Side-chain replacements in a nanobody designed against a Moraxella osloensis MerR family regulator

The target was a MerR family transcriptional regulator from Moraxella osloensis, and the sequence used may represent one domain of the protein.

Target sequence: MNINEVAKLTELSPRQIRDYEKLGLLQTIQRTDSGYRVFSDTQLQRLKFIKHARDVGFSLAQIEALLALQDNKERSNAQVKALTRNHIDELSDKIHKMHCLHPADGG

Starting nanobody (VHH): EVQLVESGGGLVQAGGSLRLSCAASGRTISNYFVGWFRQAPGKERTFVARISVDGGRTYYADSVKGRFTISRDNAKNTVYLQMNSLKPEDTAIYYCAAVDASRTYIGKLYWGQGTQVTVSS

Predicted starting complex, target first:
């Protein structure tokens, strides 16, 4: 999806879309071999969110904070999953080490 | 109206450090997004770093991540770029840019006049 198609679907000008990209409010935008921007459906939905939030009166700072919360929520879920797995691994290792240090030698 | 003045550029050896300052006047920039951009000779201006209004979120170009640190001091109306482990490819005119983030739409993007950074090998 090129910038002109995205502009029509979002009711933003190509200049406005480039400005949002420059401000870092869009994720990495892919380019064709010729250098033209290629927008994903995720980036289209992100631009629609930005447009809607602007229209209902959110400031740029509020929009940036909302997008950052969304991005961090996705990262936080992954981080929580990784930490939980690491915790399980640590407990398993600790149990194994306890068996090695305290073998059932009573016998 | 905001006026931005960059300072702290100069000539430095590869591996060295510089600290750039972007001093704002005309109004406070505490509610502005602020970023650093650079332009090497014959090239287009490219993104270096930006900082959120409260300073809690920072973003960097991959080429500078881990070496450069953006920070802001809203009491001094100033934004900084600490540049460490400098390389010859960091040679450029460095520009500070700011946009009022308290508005619902993107308004005027203010630019400074730039400060030259030259990294010799």

The site lay on two helical stretches of the target and their adjoining loops, roughly Asp19 to Leu25 and Arg54 to Ala68. It offered nonpolar surface at Leu23, Leu60 and Ala61, with charged groups at Asp19, Lys22, Arg54 and Glu64. The nanobody met it through Phe33 in CDR1, Arg50, Val53, Arg57 and Tyr59 in CDR2, and several CDR3 residues from Val99 to Ile106. Numbering is sequential along each chain and follows no antibody scheme.

All structures and binding outcomes below were computed, and none was measured. Each mutant was made from the running best, initially the starting nanobody, and compared with it.

1. For Phe33Tyr, the model expected binding to fall sharply. The binder's Phe33 had rested against target Leu60, Ala61 and Glu64, whereas the mutant could not be placed reliably on the target. Tyrosine adds only a hydroxyl to the ring, so the position may have had little room for extra length or for a polar group beside nonpolar surface. Phe33 was retained.

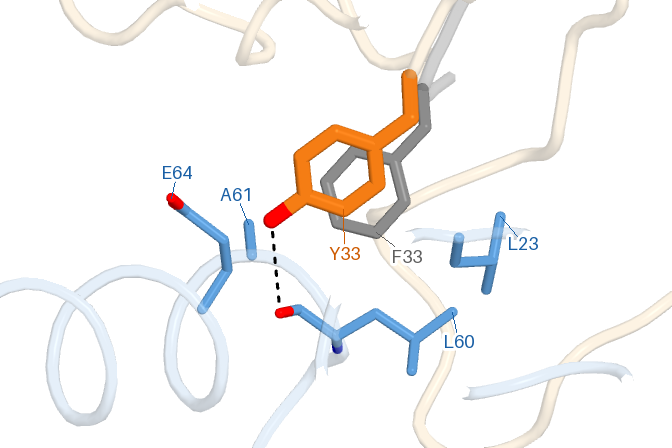
Phe33Tyr near target Leu23, Leu60, Ala61 and Glu64, with the old side chain in gray, the new one in orange and target residues in blue. In every panel, a dashed line is a polar contact in that particular model; the text goes by what most predictions agree on, which may be fewer bonds.

2. With the running best as the baseline, Thr104Pro + Ile106Val greatly lowered predicted affinity. In CDR3, Thr104 had lain against target Gly57 and Phe58, and Ile106 had reached target Asp19, Tyr20, Leu23 and Leu60, bridging both halves of the site. No dependable complex emerged for the mutant. Proline restricts the backbone and valine shortens a nonpolar contact, so either could have been responsible. Neither was kept.

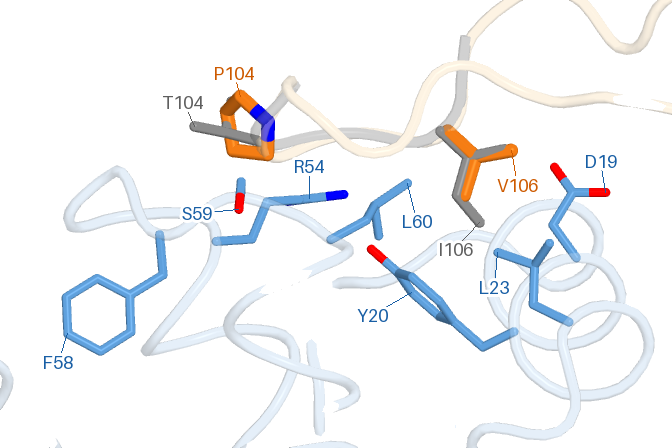
Thr104Pro + Ile106Val, with target residues including Tyr20, Leu23, Phe58 and Leu60.

3. The modelled outcome of Phe33Gln + Tyr59His was a large loss of engagement. The binder's Phe33 had covered target Leu60 and Ala61, and its Tyr59 in CDR2 had hydrogen-bonded to target Glu64. The mutant's position on the target was uncertain. Glutamine would bring a polar amide to nonpolar surface, and the shorter histidine might not reach the carboxylate, but these effects were not separated. The pair was discarded.

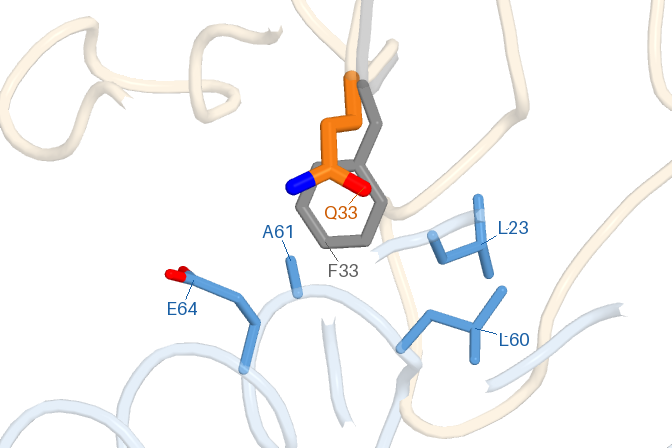
Phe33Gln, laid onto the earlier design's pose, near target Leu23, Leu60, Ala61 and Glu64.

4. For Phe33Leu + Ser102Tyr, binding was expected to drop steeply. Ser102 in CDR3 had only grazed target Ser59, while Phe33 had sat against target Leu60, Ala61 and Glu64. Again, no reliable binding arrangement was found. Leucine preserved nonpolar character with less bulk, and tyrosine put a large ring where a small residue had been. This mutant alone could not show which mattered, and the running best was unchanged.

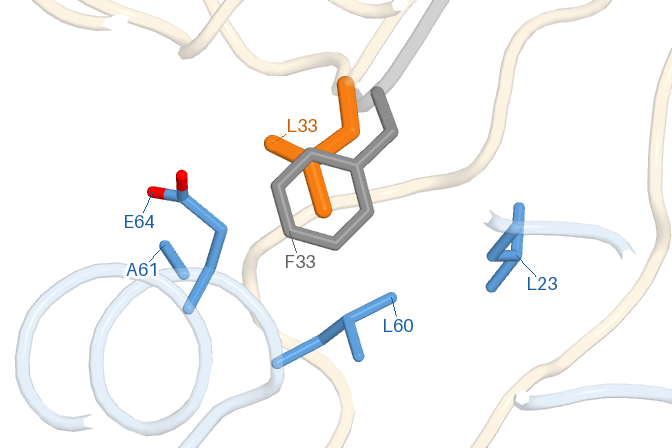
Phe33Leu beside target Leu23, Leu60, Ala61 and Glu64.

5. Relative to the running best, Tyr105Leu kept predicted affinity near baseline. Tyr105 in CDR3 had made only glancing contact with target Arg54 and Leu60, and the leucine settled against Arg54. An aromatic ring therefore seemed dispensable at this position. With no clear gain, the replacement was not adopted.

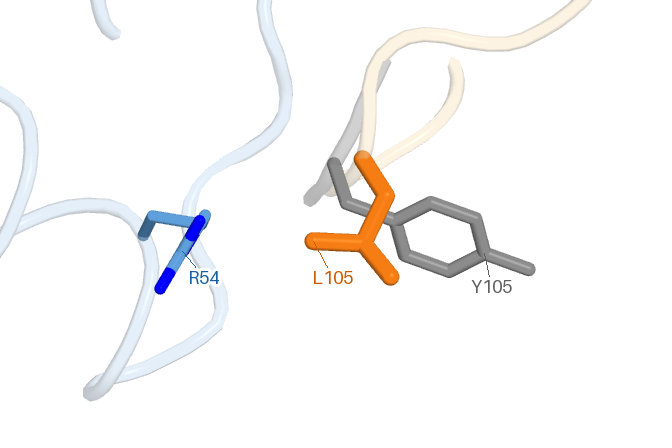
Tyr105Leu next to target Arg54.

6. The computed outcome of Arg57Ser was a severe loss of engagement. The binder's Arg57 in CDR2 had stretched along target Glu64 and Ala65 and formed a salt bridge with Glu64. The mutant had no well-defined place on the target. Serine has neither the reach nor the charge of arginine, which suggested that this acidic part of the site needed a long, basic partner. Arg57 stayed.

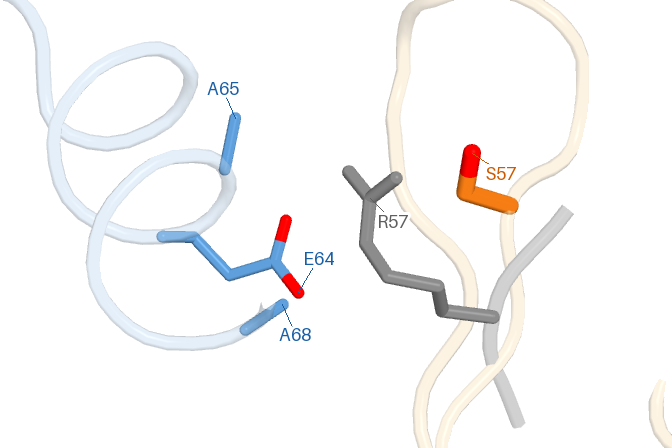
Arg57Ser with target Glu64, Ala65 and Ala68.

7. For Thr104Ile + Tyr105Thr, the model expected binding to fall. Ile104 kept the contact with target Gly57 but exchanged target Phe58 for Arg54, and Thr105 also leaned on Arg54. In CDR2, the binder's Val53 lost contact with target Ala61. A larger residue at 104 may have shifted the loop, although the replacement at 105 could also have contributed. Both were dropped.

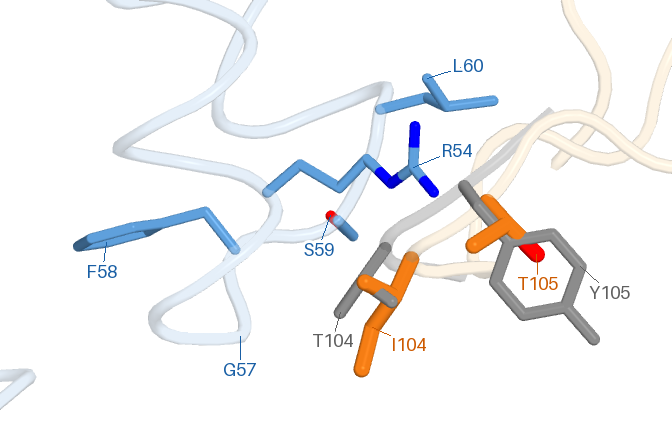
Thr104Ile + Tyr105Thr near target Arg54 and Gly57 through Leu60.

8. Against the running best, Lys108Glu + Leu109Phe raised predicted affinity. In CDR3, Leu109 had merely brushed target Lys22, whereas Phe109 lay against target Asp19, Lys22 and Leu23. A broad ring can cover both a leucine and the aliphatic stem of a lysine, making this the likelier source of the gain. Position 108 made no persistent target contact before or after, but its charge reversal could not be excluded as a cause. This mutant became the running best.

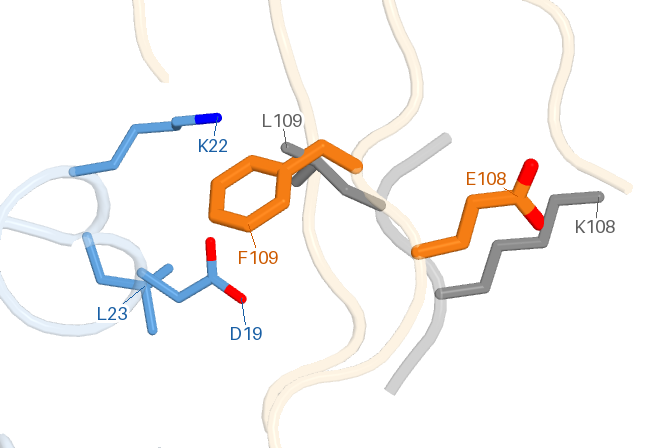
Lys108Glu + Leu109Phe with target Asp19, Lys22 and Leu23.

9. The predicted outcome of Ala101Ser + Thr104Tyr was a large loss of engagement. Ser101 preserved the CDR3 backbone hydrogen bonds to target Leu60 and Ala61, but Tyr104 left target Gly57 and Phe58 for Arg54. The binder's Phe33 and Val53 both lost target Ala61, and its Arg57 moved from target Ala65 to Ala68. As in mutant 7, bulk at 104 may have unseated the binder, though the added hydroxyl at 101 was not tested alone. Neither replacement was carried forward.

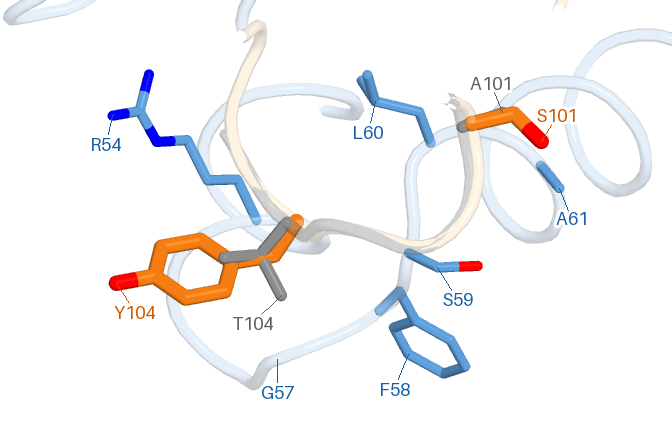
Ala101Ser + Thr104Tyr near target Arg54 and Gly57 through Ala61.

10. For Arg57Lys + Asp100Ala, the model expected much weaker binding. The binder's Arg57 had paired with target Glu64, while Asp100 in CDR3 had been in only marginal contact with target Leu60. The mutant could not be positioned with any certainty. Lysine retains the charge but lacks arginine's flat, multiply hydrogen-bonding head, and Asp100 may have helped to shape its loop. Either explanation remained possible, and both original residues were kept.

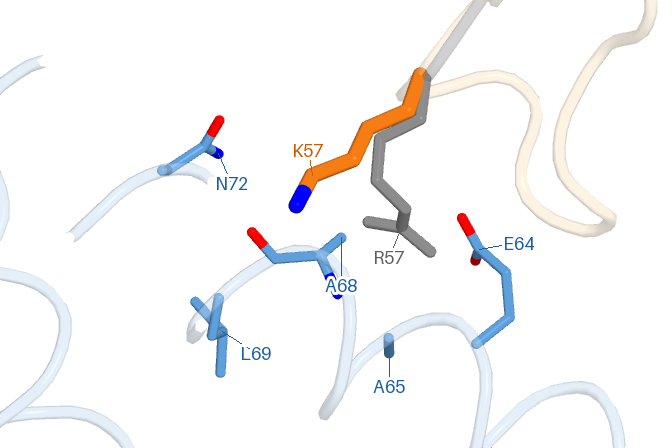
Arg57Lys, laid onto the earlier design's pose, with target residues including Glu64, Ala65 and Ala68.

11. With the running best as the baseline, Gly107Glu raised computed affinity. Neither residue at this CDR3 position touched the target consistently, so the contacts did not explain the gain. Replacing a flexible glycine may have steadied the loop next to the binder's Ile106, but that was conjecture. Glu107 joined Glu108 and Phe109 in the running best.

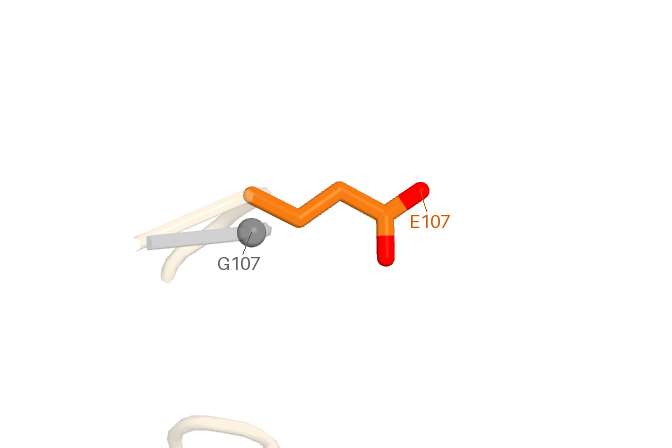
Gly107Glu, with no target residue close enough to be drawn.

12. The modelled outcome of Phe109Glu was a steep loss of engagement. The ring had covered target Asp19, Lys22 and Leu23. The glutamate formed a salt bridge with Lys22, but also came close to the like charge of Asp19 and gave up Leu23. The binder's Ile106 lost target Tyr20 and Leu60, and its Phe33 lost a contact with Leu23 present in the running best. The ion pair apparently could not offset repulsion and lost nonpolar contact, and Phe109 was retained.

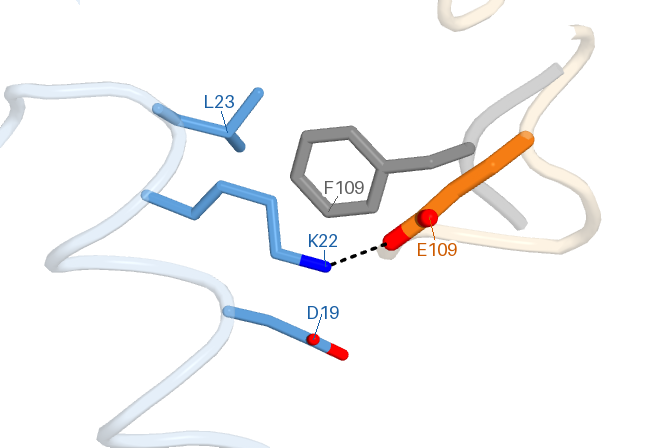
Phe109Glu beside target Asp19, Lys22 and Leu23.

13. For Phe33Leu, the model expected binding to hold roughly level. Leu33 kept target Leu60 and Glu64 but gave up Leu23 and Ala61, and the binder's Val99 also lost Leu23. In possible compensation, framework Phe47 met target Leu23 and Gly24, and the binder's Ala101 met target Leu60. This tolerance cast suspicion on Ser102Tyr in mutant 4, although that mutant had lacked the later CDR3 replacements. Leu33 offered no advantage and was not adopted.

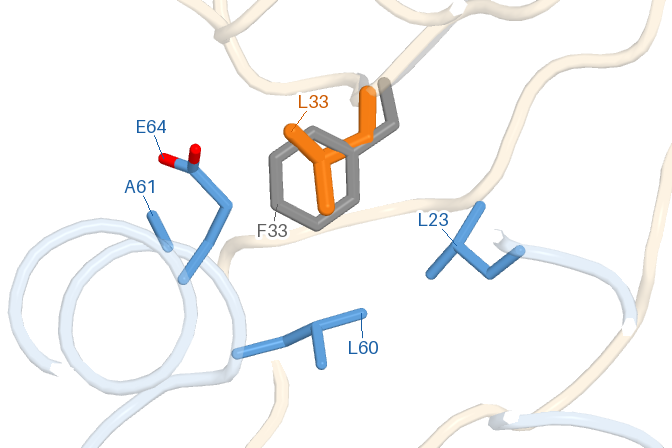
Phe33Leu with target Leu23, Leu60, Ala61 and Glu64.

14. Compared with the running best, Arg57Asn + Phe109Pro sharply lowered predicted affinity. The binder's Arg57 had supplied a salt bridge to target Glu64, and its Phe109 had covered target Asp19, Lys22 and Leu23. The mutant yielded no trustworthy complex. Asparagine is short and neutral, and proline is small and constrains the backbone, so both halves of the interface were probably weakened. Their shares could not be assigned, and the pair was rejected.

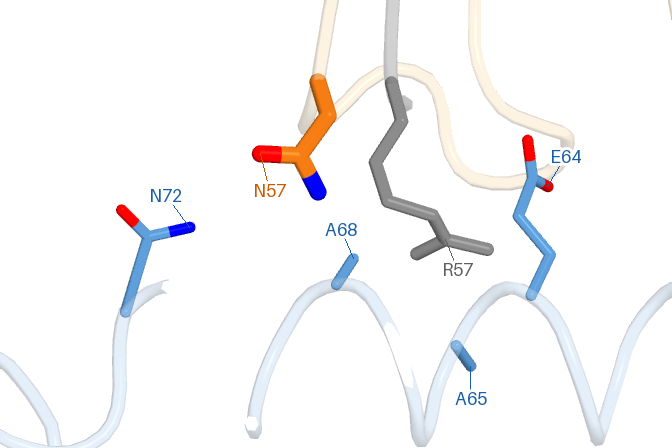
Arg57Asn near target Glu64, Ala65, Ala68 and Asn72.

15. The computed outcome of Phe33Leu + Phe109Leu was a large loss of engagement. Leu33 again touched only target Leu60 and Glu64, and Leu109 reached only target Lys22, so both lost Leu23. The binder's Val53 lost target Ala61, and its Ile106 lost target Leu60. New contacts, including a salt bridge from framework Glu44 to target Arg31, evidently did not compensate. Because Phe33Leu alone had been tolerated on this background, the result implicated removal of the ring at 109, by itself or in combination. Both phenylalanines stayed.

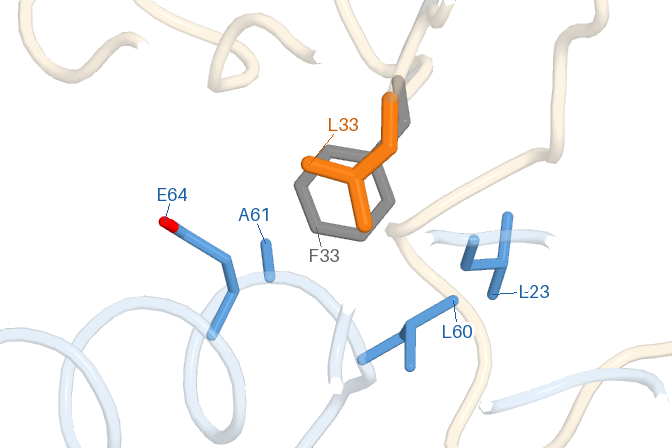
Phe33Leu near target Leu23, Leu60, Ala61 and Glu64.

16. For Arg103Tyr, binding was expected to stay about the same. Both residues hydrogen-bonded to target Leu60 from backbone to backbone, which probably explained why this CDR3 position tolerated a very different side chain. The binder's Val53 lost target Ala61 with little apparent cost. The running best kept Arg103.

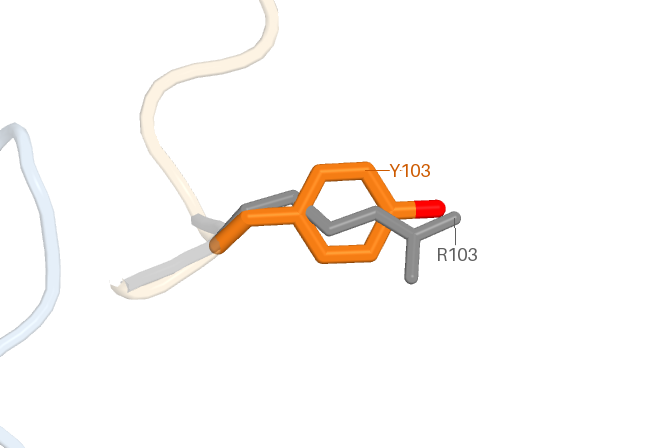
Arg103Tyr, with no target residue near enough to be shown.

17. With the running best as the baseline, Val34Met + Glu108Arg raised predicted affinity. Neither position 34 in CDR1 nor position 108 in CDR3 made lasting contact with the target, before or after, leaving the gain unexplained by the interface. Methionine might have altered the internal support behind the binder's Phe33, or arginine the electrostatics of CDR3, but neither was isolated. Both were carried into the new running best.

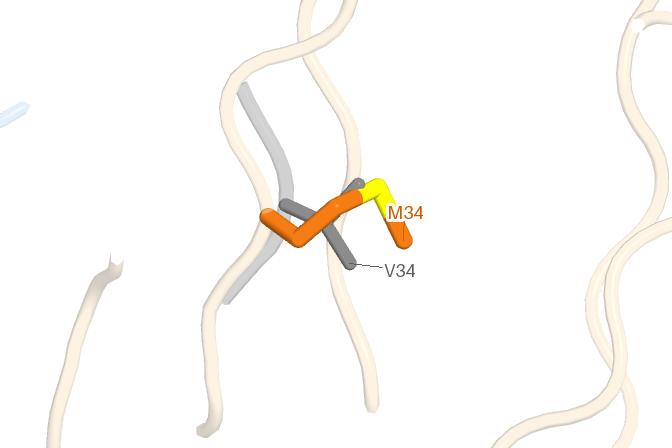
Val34Met, with no target residue within drawing range.

18. The modelled outcome of Ala101Leu was a large loss of engagement. Leu101 kept the backbone hydrogen bonds to target Leu60 and Ala61 and added side-chain contact with Leu60. However, the binder's Phe33 lost target Leu23 and Leu60, and its Thr104 lost target Phe58. Framework Glu44 gained salt bridges to target Arg31 and Arg37, and the binder's Tyr59 reached target Ala68. The larger side chain seemed to have tilted the nanobody, trading central contacts for peripheral ones. Ala101 was retained.

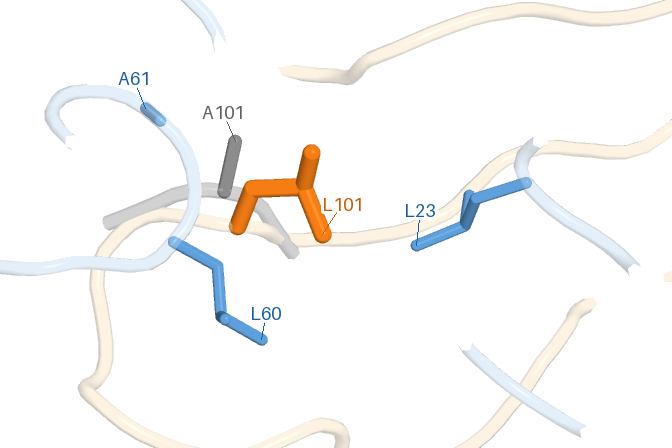
Ala101Leu beside target Leu23, Leu60 and Ala61.

The best design overall was mutant 17, which differed from the start by Val34Met + Gly107Glu + Lys108Arg + Leu109Phe. Its predicted binding was far better than that of the starting nanobody, and its interface was modelled with confidence. In that model, framework Phe37 and Trp111 joined Phe109 around target Lys22. The binder's Arg50 hydrogen-bonded to the backbone of target Leu23 and Gly24 and formed a salt bridge with target Glu64.

Final sequence: EVQLVESGGGLVQAGGSLRLSCAASGRTISNYFMGWFRQAPGKERTFVARISVDGGRTYYADSVKGRFTISRDNAKNTVYLQMNSLKPEDTAIYYCAAVDASRTYIERFYWGQGTQVTVSS

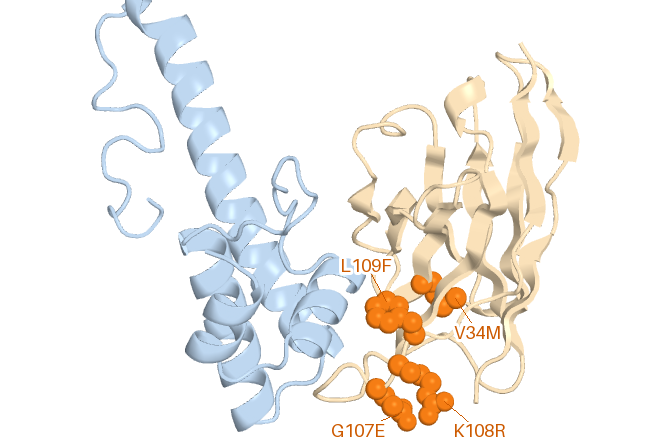
The whole final complex, with the target in pale blue, the binder in pale orange and side chains that differ from the start as orange spheres.

Overall, the predictions favored nonpolar coverage of target Leu23 and Leu60, supplied by the binder's Phe33, Ile106 and Phe109. Position 109 did best with an aromatic ring, while position 33 accepted leucine when Phe109 was present. Target Glu64 was served by the binder's Arg50, Arg57 and Tyr59, and every mutant lacking Arg57 fared badly in the model. Along target Gly57 to Ala61, the predictions favored a close CDR3 approach, with backbone hydrogen bonds from positions 101 and 103, a small alanine at 101 and, less certainly, a compact threonine at 104. Binder positions 103 and 105 each tolerated a different side chain. Glu107 and the Met34 and Arg108 pair were favored without lasting target contact. The predictions argued against polar groups at binder position 33, an acid at 109 beside target Asp19, short neutral residues at 57, and added bulk at 101 or, probably, 104, even where such changes created new contacts.